Client: The target is a Rieske domain-containing protein: MVFQKVARVSDIPEGHMKGYTVGNEDLVIARIGGRFYCIDGICSHEESRLADGTLEGKIVTCPLHQAQFDMTTGKVSKDTPWATDLREFAVKVDGEDLLVDV

The starting design is an 88-residue minibinder: SERVLREIEREVDRLFEEFKREMRVPAAEVEEYKREQLDLVREIAKYAKDDAEYKRLAIKNAKAHVKVLKAEVRRRRERERRGEPPPR

Co-folded model of the target and the binder:
Amino acid sequence: MVFQKVARVSDIPEGHMKGYTVGNEDLVIARIGGRFYCIDGICSHEESRLADGTLEGKIVTCPLHQAQFDMTTGKVSKDTPWATDLREFAVKVDGEDLLVDV
Amino acid sequence: SERVLREIEREVDRLFEEFKREMRVPAAEVEEYKREQLDLVREIAKYAKDDAEYKRLAIKNAKAHVKVLKAEVRRRRERERRGEPPPR
């Protein structure tokens, strides 16, 4: 595990999410309540980029079959049982940089 | 049940007609999205314990689909206004 710069703090406004590829990992990072969270960027049900979906509060919705995940924990919603939990990744801020432990 | 499925289908129809009107999306495109949603409605039946849960899950999923589609249409139109190429 190693922290790598993935983005700038300013790249992700409050209430927004963006997708990133770091090495062989696809990630989605969101700013929620002033904090940054990172989970797997590809839906666990079928290959689809979560960044292409929607974020409402802490809930990200996959665009393909609308699986829903809690961005702060990676947990799948009980209301979308066709998908499974996603990995979460540690995020830290260093000055203007967002670092993710990939 | 067949009766609950028809109730869900009517609500899906209503949601996508409203989406079409609000977002001014071509009818052919909307019909494709609706077909995909109705296929998923049938799959959701496998996960519901009873008709009430089936209706709740299916309608919640359809509403989420429309929200995702609105976001996609808005992003597409913002790119077009700025003259930017579509994302890769």
């Amino acid at each position: 595990m190693v922290f790598q710069k993935v983005a700038r703090v300013s790249d992700i406004p409050e209430g927004h999410m963006k997708g990133y590829t770091v090495g062989n990992e696809d990630l989605v990072i969101a700013r929620i309540g002033g904090r940054f969270y990172c989970i797997d960027g590809i839906c666990s049900h079928e290959e689809s980029r979560l960044a292409d979906g929607t974020l409402e509060g802490k809930i990200v919705t996959c665009p393909l079959h609308q699986a829903q995940f809690d961005m702060t924990t990676g947990k799948v919603s009980k209301d979308t049982p066709w998908a499974t939990d996603l990995r979460e990744f540690a995020v830290k801020v260093d000055g203007e940089d967002l670092l993710v432990d990939v | 049940s067949e009766r609950v499925l028809r109730e869900i289908e009517r609500e899906v129809d209503r949601l996508f007609e409203e989406f079409k009107r609000e977002m001014r999306v071509p009818a052919a495109e909307v019909e494709e999205y609706k077909r995909e949603q109705l296929d998923l409605v049938r799959e959701i039946a496998k996960y519901a314990k009873d008709d009430a849960e089936y209706k709740r899950l299916a309608i919640k999923n359809a509403k989420a689909h429309v929200k995702v589609l609105k976001a996609e249409v808005r992003r597409r139109r913002e790119r077009e206004r700025r003259g930017e190429p579509p994302p890769r």

Where do they meet?

Consultant: The binder's second and third helices cover target loops bearing His65, Asp79, Pro81 and Trp82, strand residues including Glu56 and Gln66, and helical Asp52. All structures and binding effects here are computed, not measured.

Client: The first step is N61P with H65Y, in helix three. Binder Asn61 hydrogen-bonds to the target's His65 backbone, and binder His65 touches target Gln66. Stronger or weaker?

Consultant: Predicted weaker, with no reliable placement. Proline cannot donate that bond and may distort the helix.

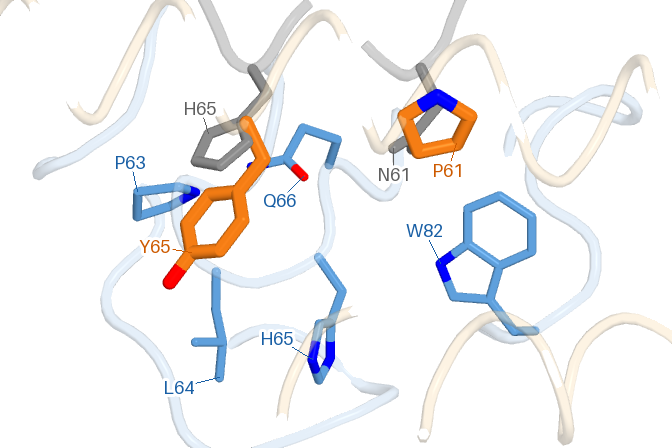
N61P and H65Y near target His65 and Gln66, with old side chains gray, new ones orange and target residues blue. Throughout, dashed lines are the polar contacts of just the one model drawn; the text goes by what most predictions agree on, which may be fewer bonds.

Client: Does N61H with R75K strengthen binding? Besides Asn61, this replaces binder Arg75, which bonds to target Asp52's backbone.

Consultant: No, predicted binding gets much weaker, and the pose is uncertain. Both backbone bonds may need particular side-chain shapes.

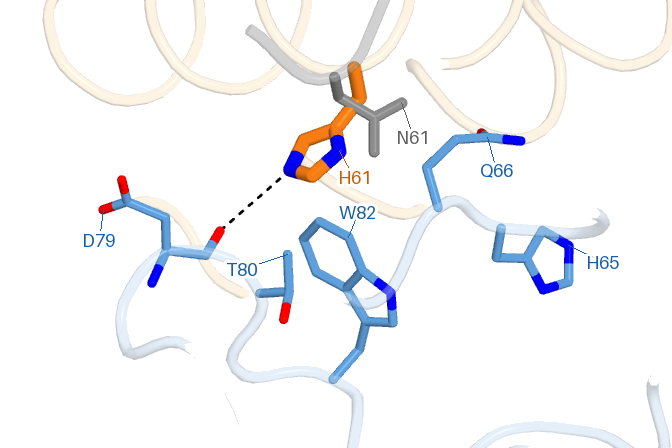
N61H near target His65, Gln66 and Trp82.

Client: How would Y47A with R56Q change things? Binder Tyr47 rests on target Pro81 and Trp82; binder Arg56 salt-bridges target Asp79.

Consultant: They would greatly weaken predicted binding, leaving no dependable pose. Losing a ring and a charge could each contribute.

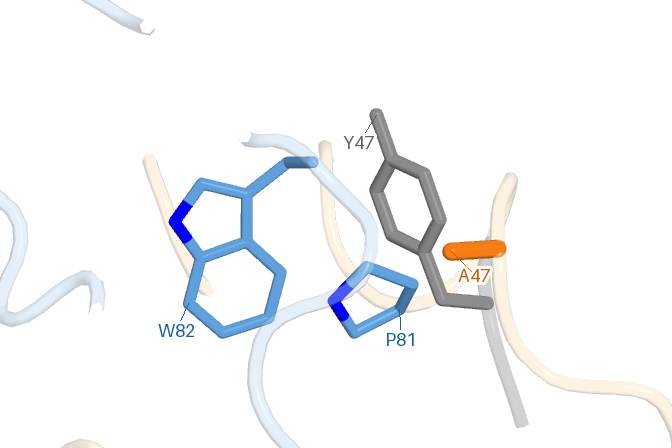
Y47A beside target Pro81 and Trp82.

Client: Binder Lys67 salt-bridges target Glu56, and binder Val68 touches target Gly53, Thr54, Thr61 and Pro63. Is K67Y with V68F stronger or weaker?

Consultant: Neither; predicted binding is about equal, so the starting design stays. Tyr67 hydrogen-bonds to Glu56, and Phe68 keeps Pro63. The binder shifts, losing Arg75's bond while its Glu43 and Leu57 reach target His45 and Pro81, perhaps in compensation.

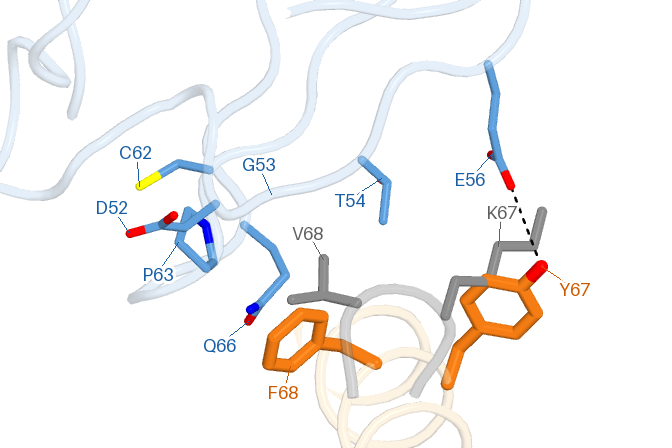
K67Y and V68F near target Thr54, Glu56 and Pro63.

Client: Does I44H with E72R strengthen binding? Binder Ile44, in helix two, meets target Trp82; binder Glu72 grazes target Asp52 and Pro63.

Consultant: Yes, in the prediction, making this the current lead. His44 keeps Trp82, Arg72 skims Pro63, and binder Val68 loses target Thr54. The contacts explain little, though removing an acid near Asp52 may ease repulsion.

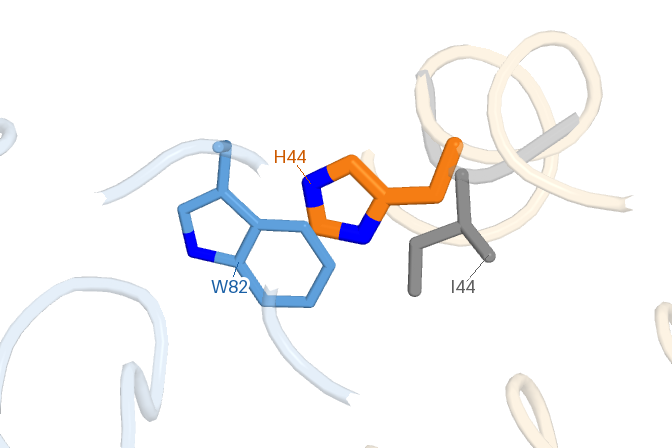
I44H beside target Trp82.

Client: How would Y47S with H65Y affect the interaction? The old residues touch the target's Pro81–Trp82 pair and Gln66, respectively.

Consultant: Predicted binding would fall sharply, with no trustworthy placement. Serine probably covers too little, and tyrosine may crowd Gln66.

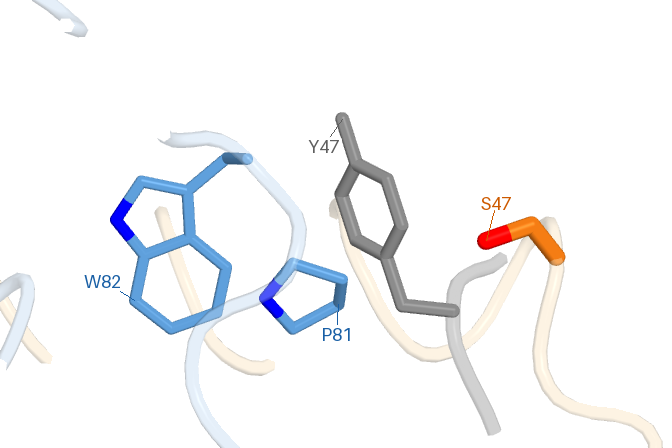
Y47S beside target Pro81 and Trp82, with the variant overlaid on the earlier design's pose.

Client: In helix two, binder Gln37 brushes target Gln66 and binder Leu40 meets target His65. Is Q37K with L40F stronger or weaker?

Consultant: Predicted stronger, and both swaps join the current lead. Lys37 hydrogen-bonds to Gln66, while Phe40 spans His65 and Trp82. Lysine's reach and phenylalanine's broad face could both help.

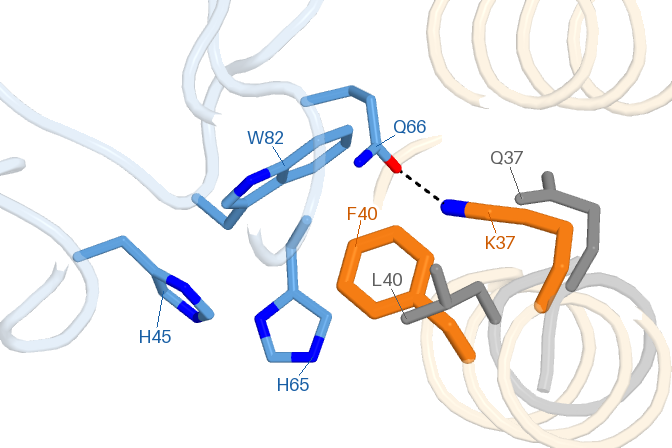
Q37K and L40F near target His65, Gln66 and Trp82.

Client: Does R56F with V68L strengthen binding? Arg56 pairs with target Asp79; Val68 here touches target Thr54, Thr61 and Pro63.

Consultant: No, predicted binding drops steeply. Leu68 adds target Gly53 and binder Asn61 reaches Trp82, but Phe56 only skims Asp79 and Arg75 loses its Asp52 bond. Extra packing apparently cannot replace those polar links.

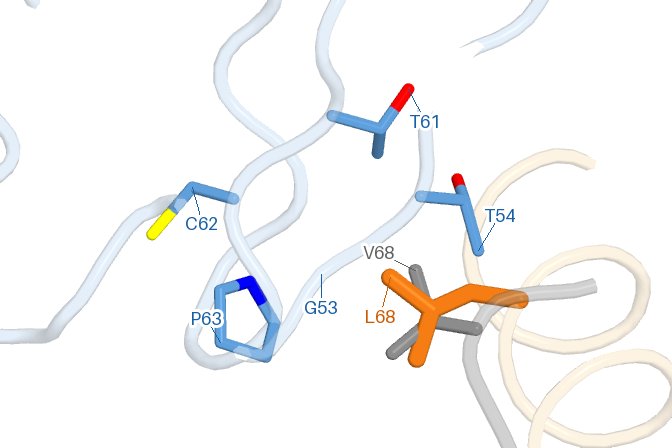
V68L near target Gly53, Thr54, Thr61 and Pro63.

Client: How would K37L with R75E change binding? Lys37 bonds to target Gln66, and Arg75 to the target's Asp52 and Gly53 backbone.

Consultant: It would be far weaker in the model, with placement unresolved. Neither new side chain donates hydrogen bonds, and glutamate may repel Asp52.

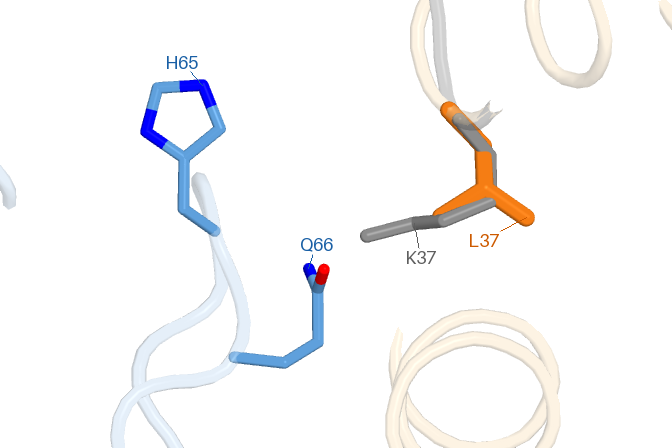
K37L near target His65 and Gln66.

Client: Phe40 lies against target His65 and Trp82, while the binder's terminal Arg88 grazes target Arg49. Is F40Y with R88Q stronger or weaker?

Consultant: Predicted much weaker. Tyr40 keeps both partners and hydrogen-bonds to Trp82, but the binder shifts, His44 loses Trp82, and Gln88 finds no lasting partner. Accommodating the hydroxyl may disturb the fit.

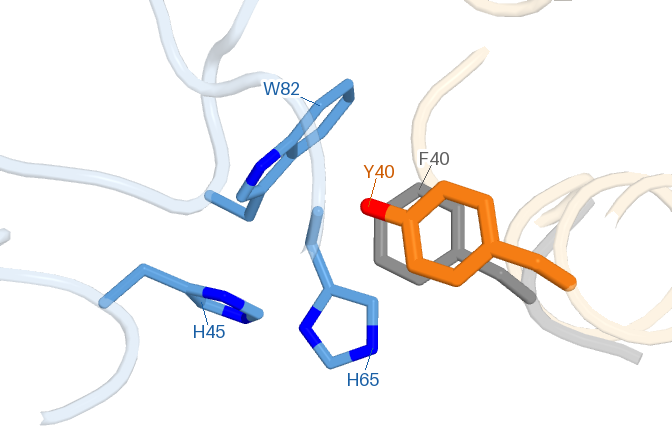
F40Y among target His45, His65 and Trp82.

Client: Does H65K with R88H strengthen binding? Binder His65 touches target Gln66, and Arg88 skims target Arg49.

Consultant: No, predicted binding is far weaker and the pose unclear. Flexible lysine may substitute poorly for a compact ring.

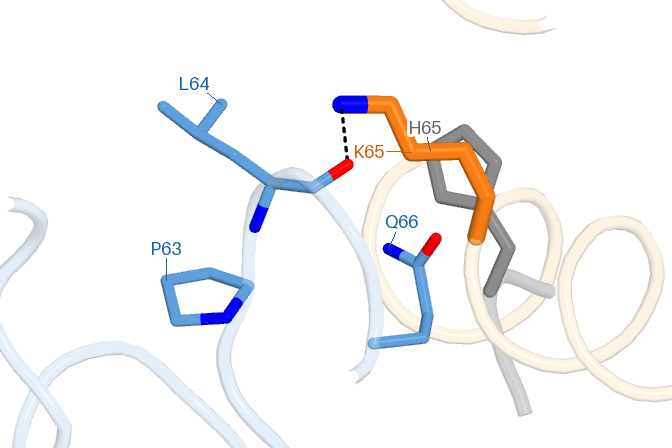
H65K near target Pro63, Leu64 and Gln66.

Client: How would K37P with A64N change the interaction? Lys37 bonds to target Gln66, and binder Ala64 nestles against it.

Consultant: They would weaken it greatly in the prediction, with no settled pose. Proline may disrupt helix two, and asparagine may not fit alanine's space.

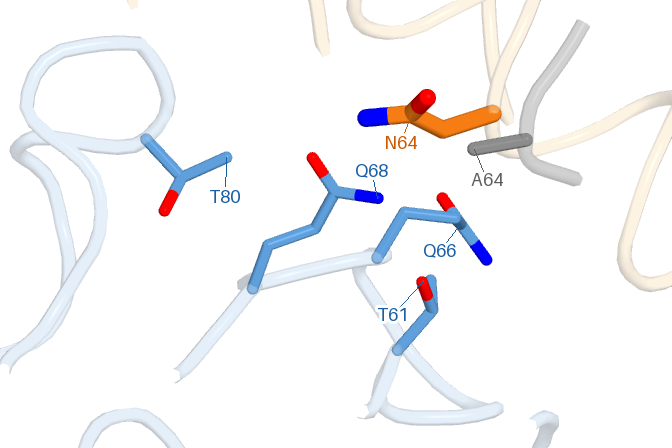
A64N near target Thr61, Gln66 and Gln68.

Client: His44 contacts target Trp82, and Arg88 brushes target Arg49. Is H44F with R88D stronger or weaker?

Consultant: Neither; predicted binding is comparable, and the current lead stays. Phe44 keeps Trp82, while Asp88 has no regular contact. This suggests Arg88 matters little, casting suspicion on its partner swaps in the earlier steps.

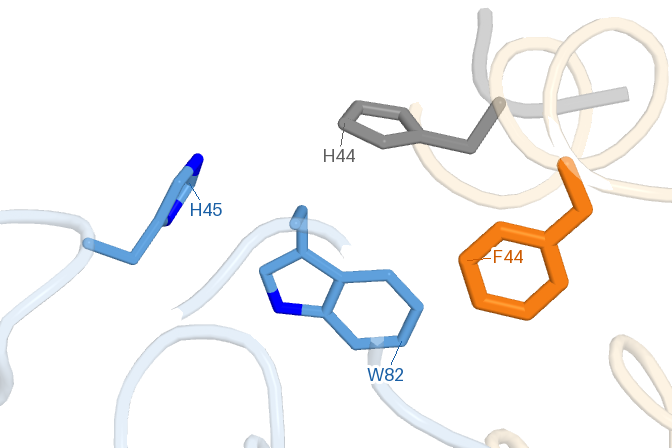
H44F near target His45 and Trp82.

Client: Does N61Q with K67N strengthen binding? Asn61 bonds to the target's His65 backbone, and Lys67 pairs with target Glu56.

Consultant: No, predicted binding gets much weaker. Longer Gln61 bonds to target Gln66's backbone instead and touches Trp82, while Asn67 only grazes target Thr54 and Glu56. The moved bond or lost salt bridge could be responsible.

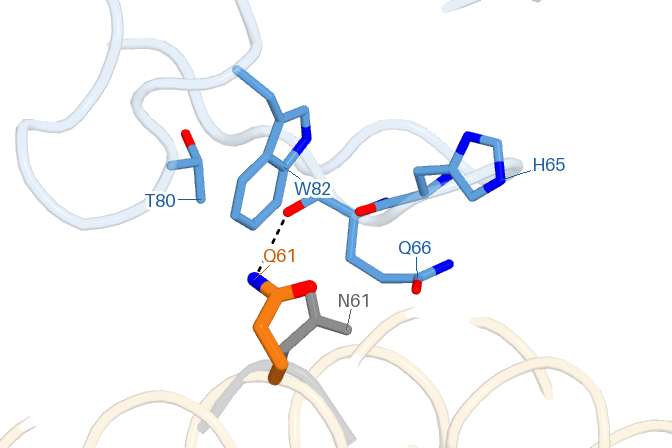
N61Q near target His65, Gln66 and Trp82.

Client: How would R42K with H44I change binding? Binder Arg42 has no consistent target contact; His44 meets target Trp82.

Consultant: They would strengthen predicted binding, and this becomes the current lead. Lys42 remains unengaged and the restored Ile44 touches Trp82. Binder Phe40 gains target His45, and Asn61 gains Trp82. The aromatic patch may fit more snugly, though neither swap is isolated.

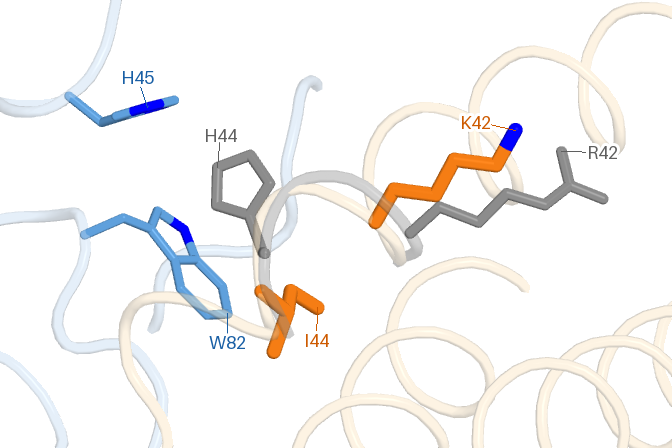
R42K and H44I with target His45 and Trp82.

Client: Arg56 and Lys67 salt-bridge target Asp79 and Glu56, respectively. Is R56L with K67F stronger or weaker?

Consultant: Predicted weaker. Phe67 lies against target Thr54 and Glu56, and binder Leu57 gains Pro81, but Leu56 disengages. Nonpolar contact seems insufficient to repay the lost charge pairing.

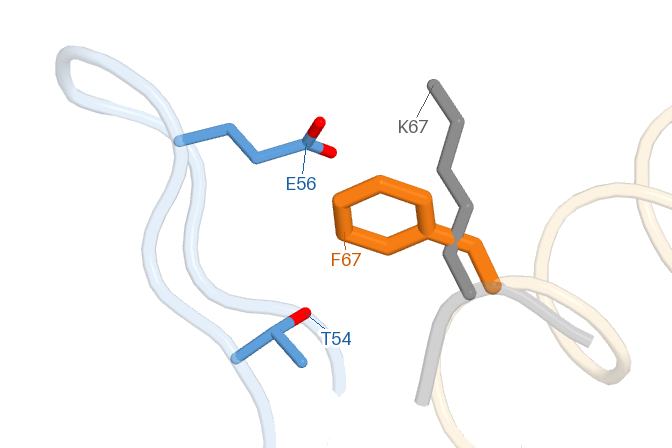
K67F beside target Thr54 and Glu56.

Client: Does Y47N with R56K strengthen binding? Tyr47 covers target Pro81 and Trp82, and Arg56 pairs with target Asp79.

Consultant: No, predicted binding is much weaker. Asn47 keeps both partners and Leu57 gains Pro81, but Lys56 loses Asp79 despite its charge. Arginine's reach, tyrosine's broad ring or both may matter.

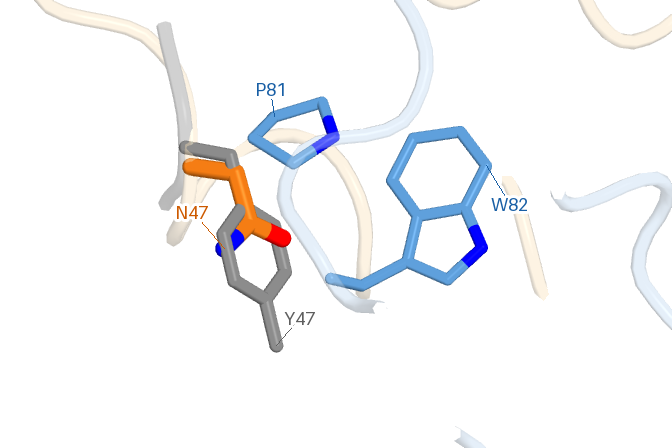
Y47N beside target Pro81 and Trp82.

Client: Which design comes out best?

Consultant: The one carrying Q37K, L40F, R42K and E72R, predicted to bind far better than the start, with a confidently modelled interface: SERVLREIEREVDRLFEEFKREMRVPAAEVEEYKREKLDFVKEIAKYAKDDAEYKRLAIKNAKAHVKVLKARVRRRRERERRGEPPPR

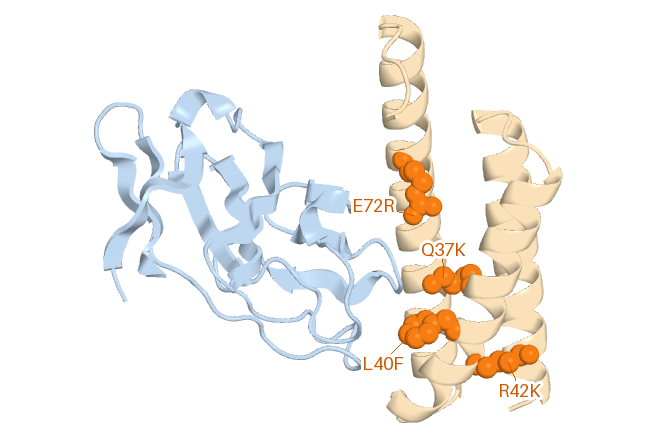
The final complex, with target pale blue, binder pale orange and side chains differing from the start as orange spheres.

Client: What does this target want from a binder?

Consultant: The predictions favor nonpolar cover around target Trp82 from binder Phe40, Ile44 and Tyr47, with position 44 also tolerating rings. They favor binder Arg56 and Lys60 facing target Asp79, and binder Lys67 facing target Glu56. Around target Gln66, keep the binder's Lys37, small Ala64 and His65. Binder Asn61 and Arg75 supply hydrogen bonds to the target backbone, and binder Val68 suits target Pro63.

The predictions discourage helix prolines, tyrosine at 40, smaller residues at 47, and replacing Arg56, Asn61, His65 or Arg75, even conservatively. Because the swaps come in pairs, each individual preference remains an inference.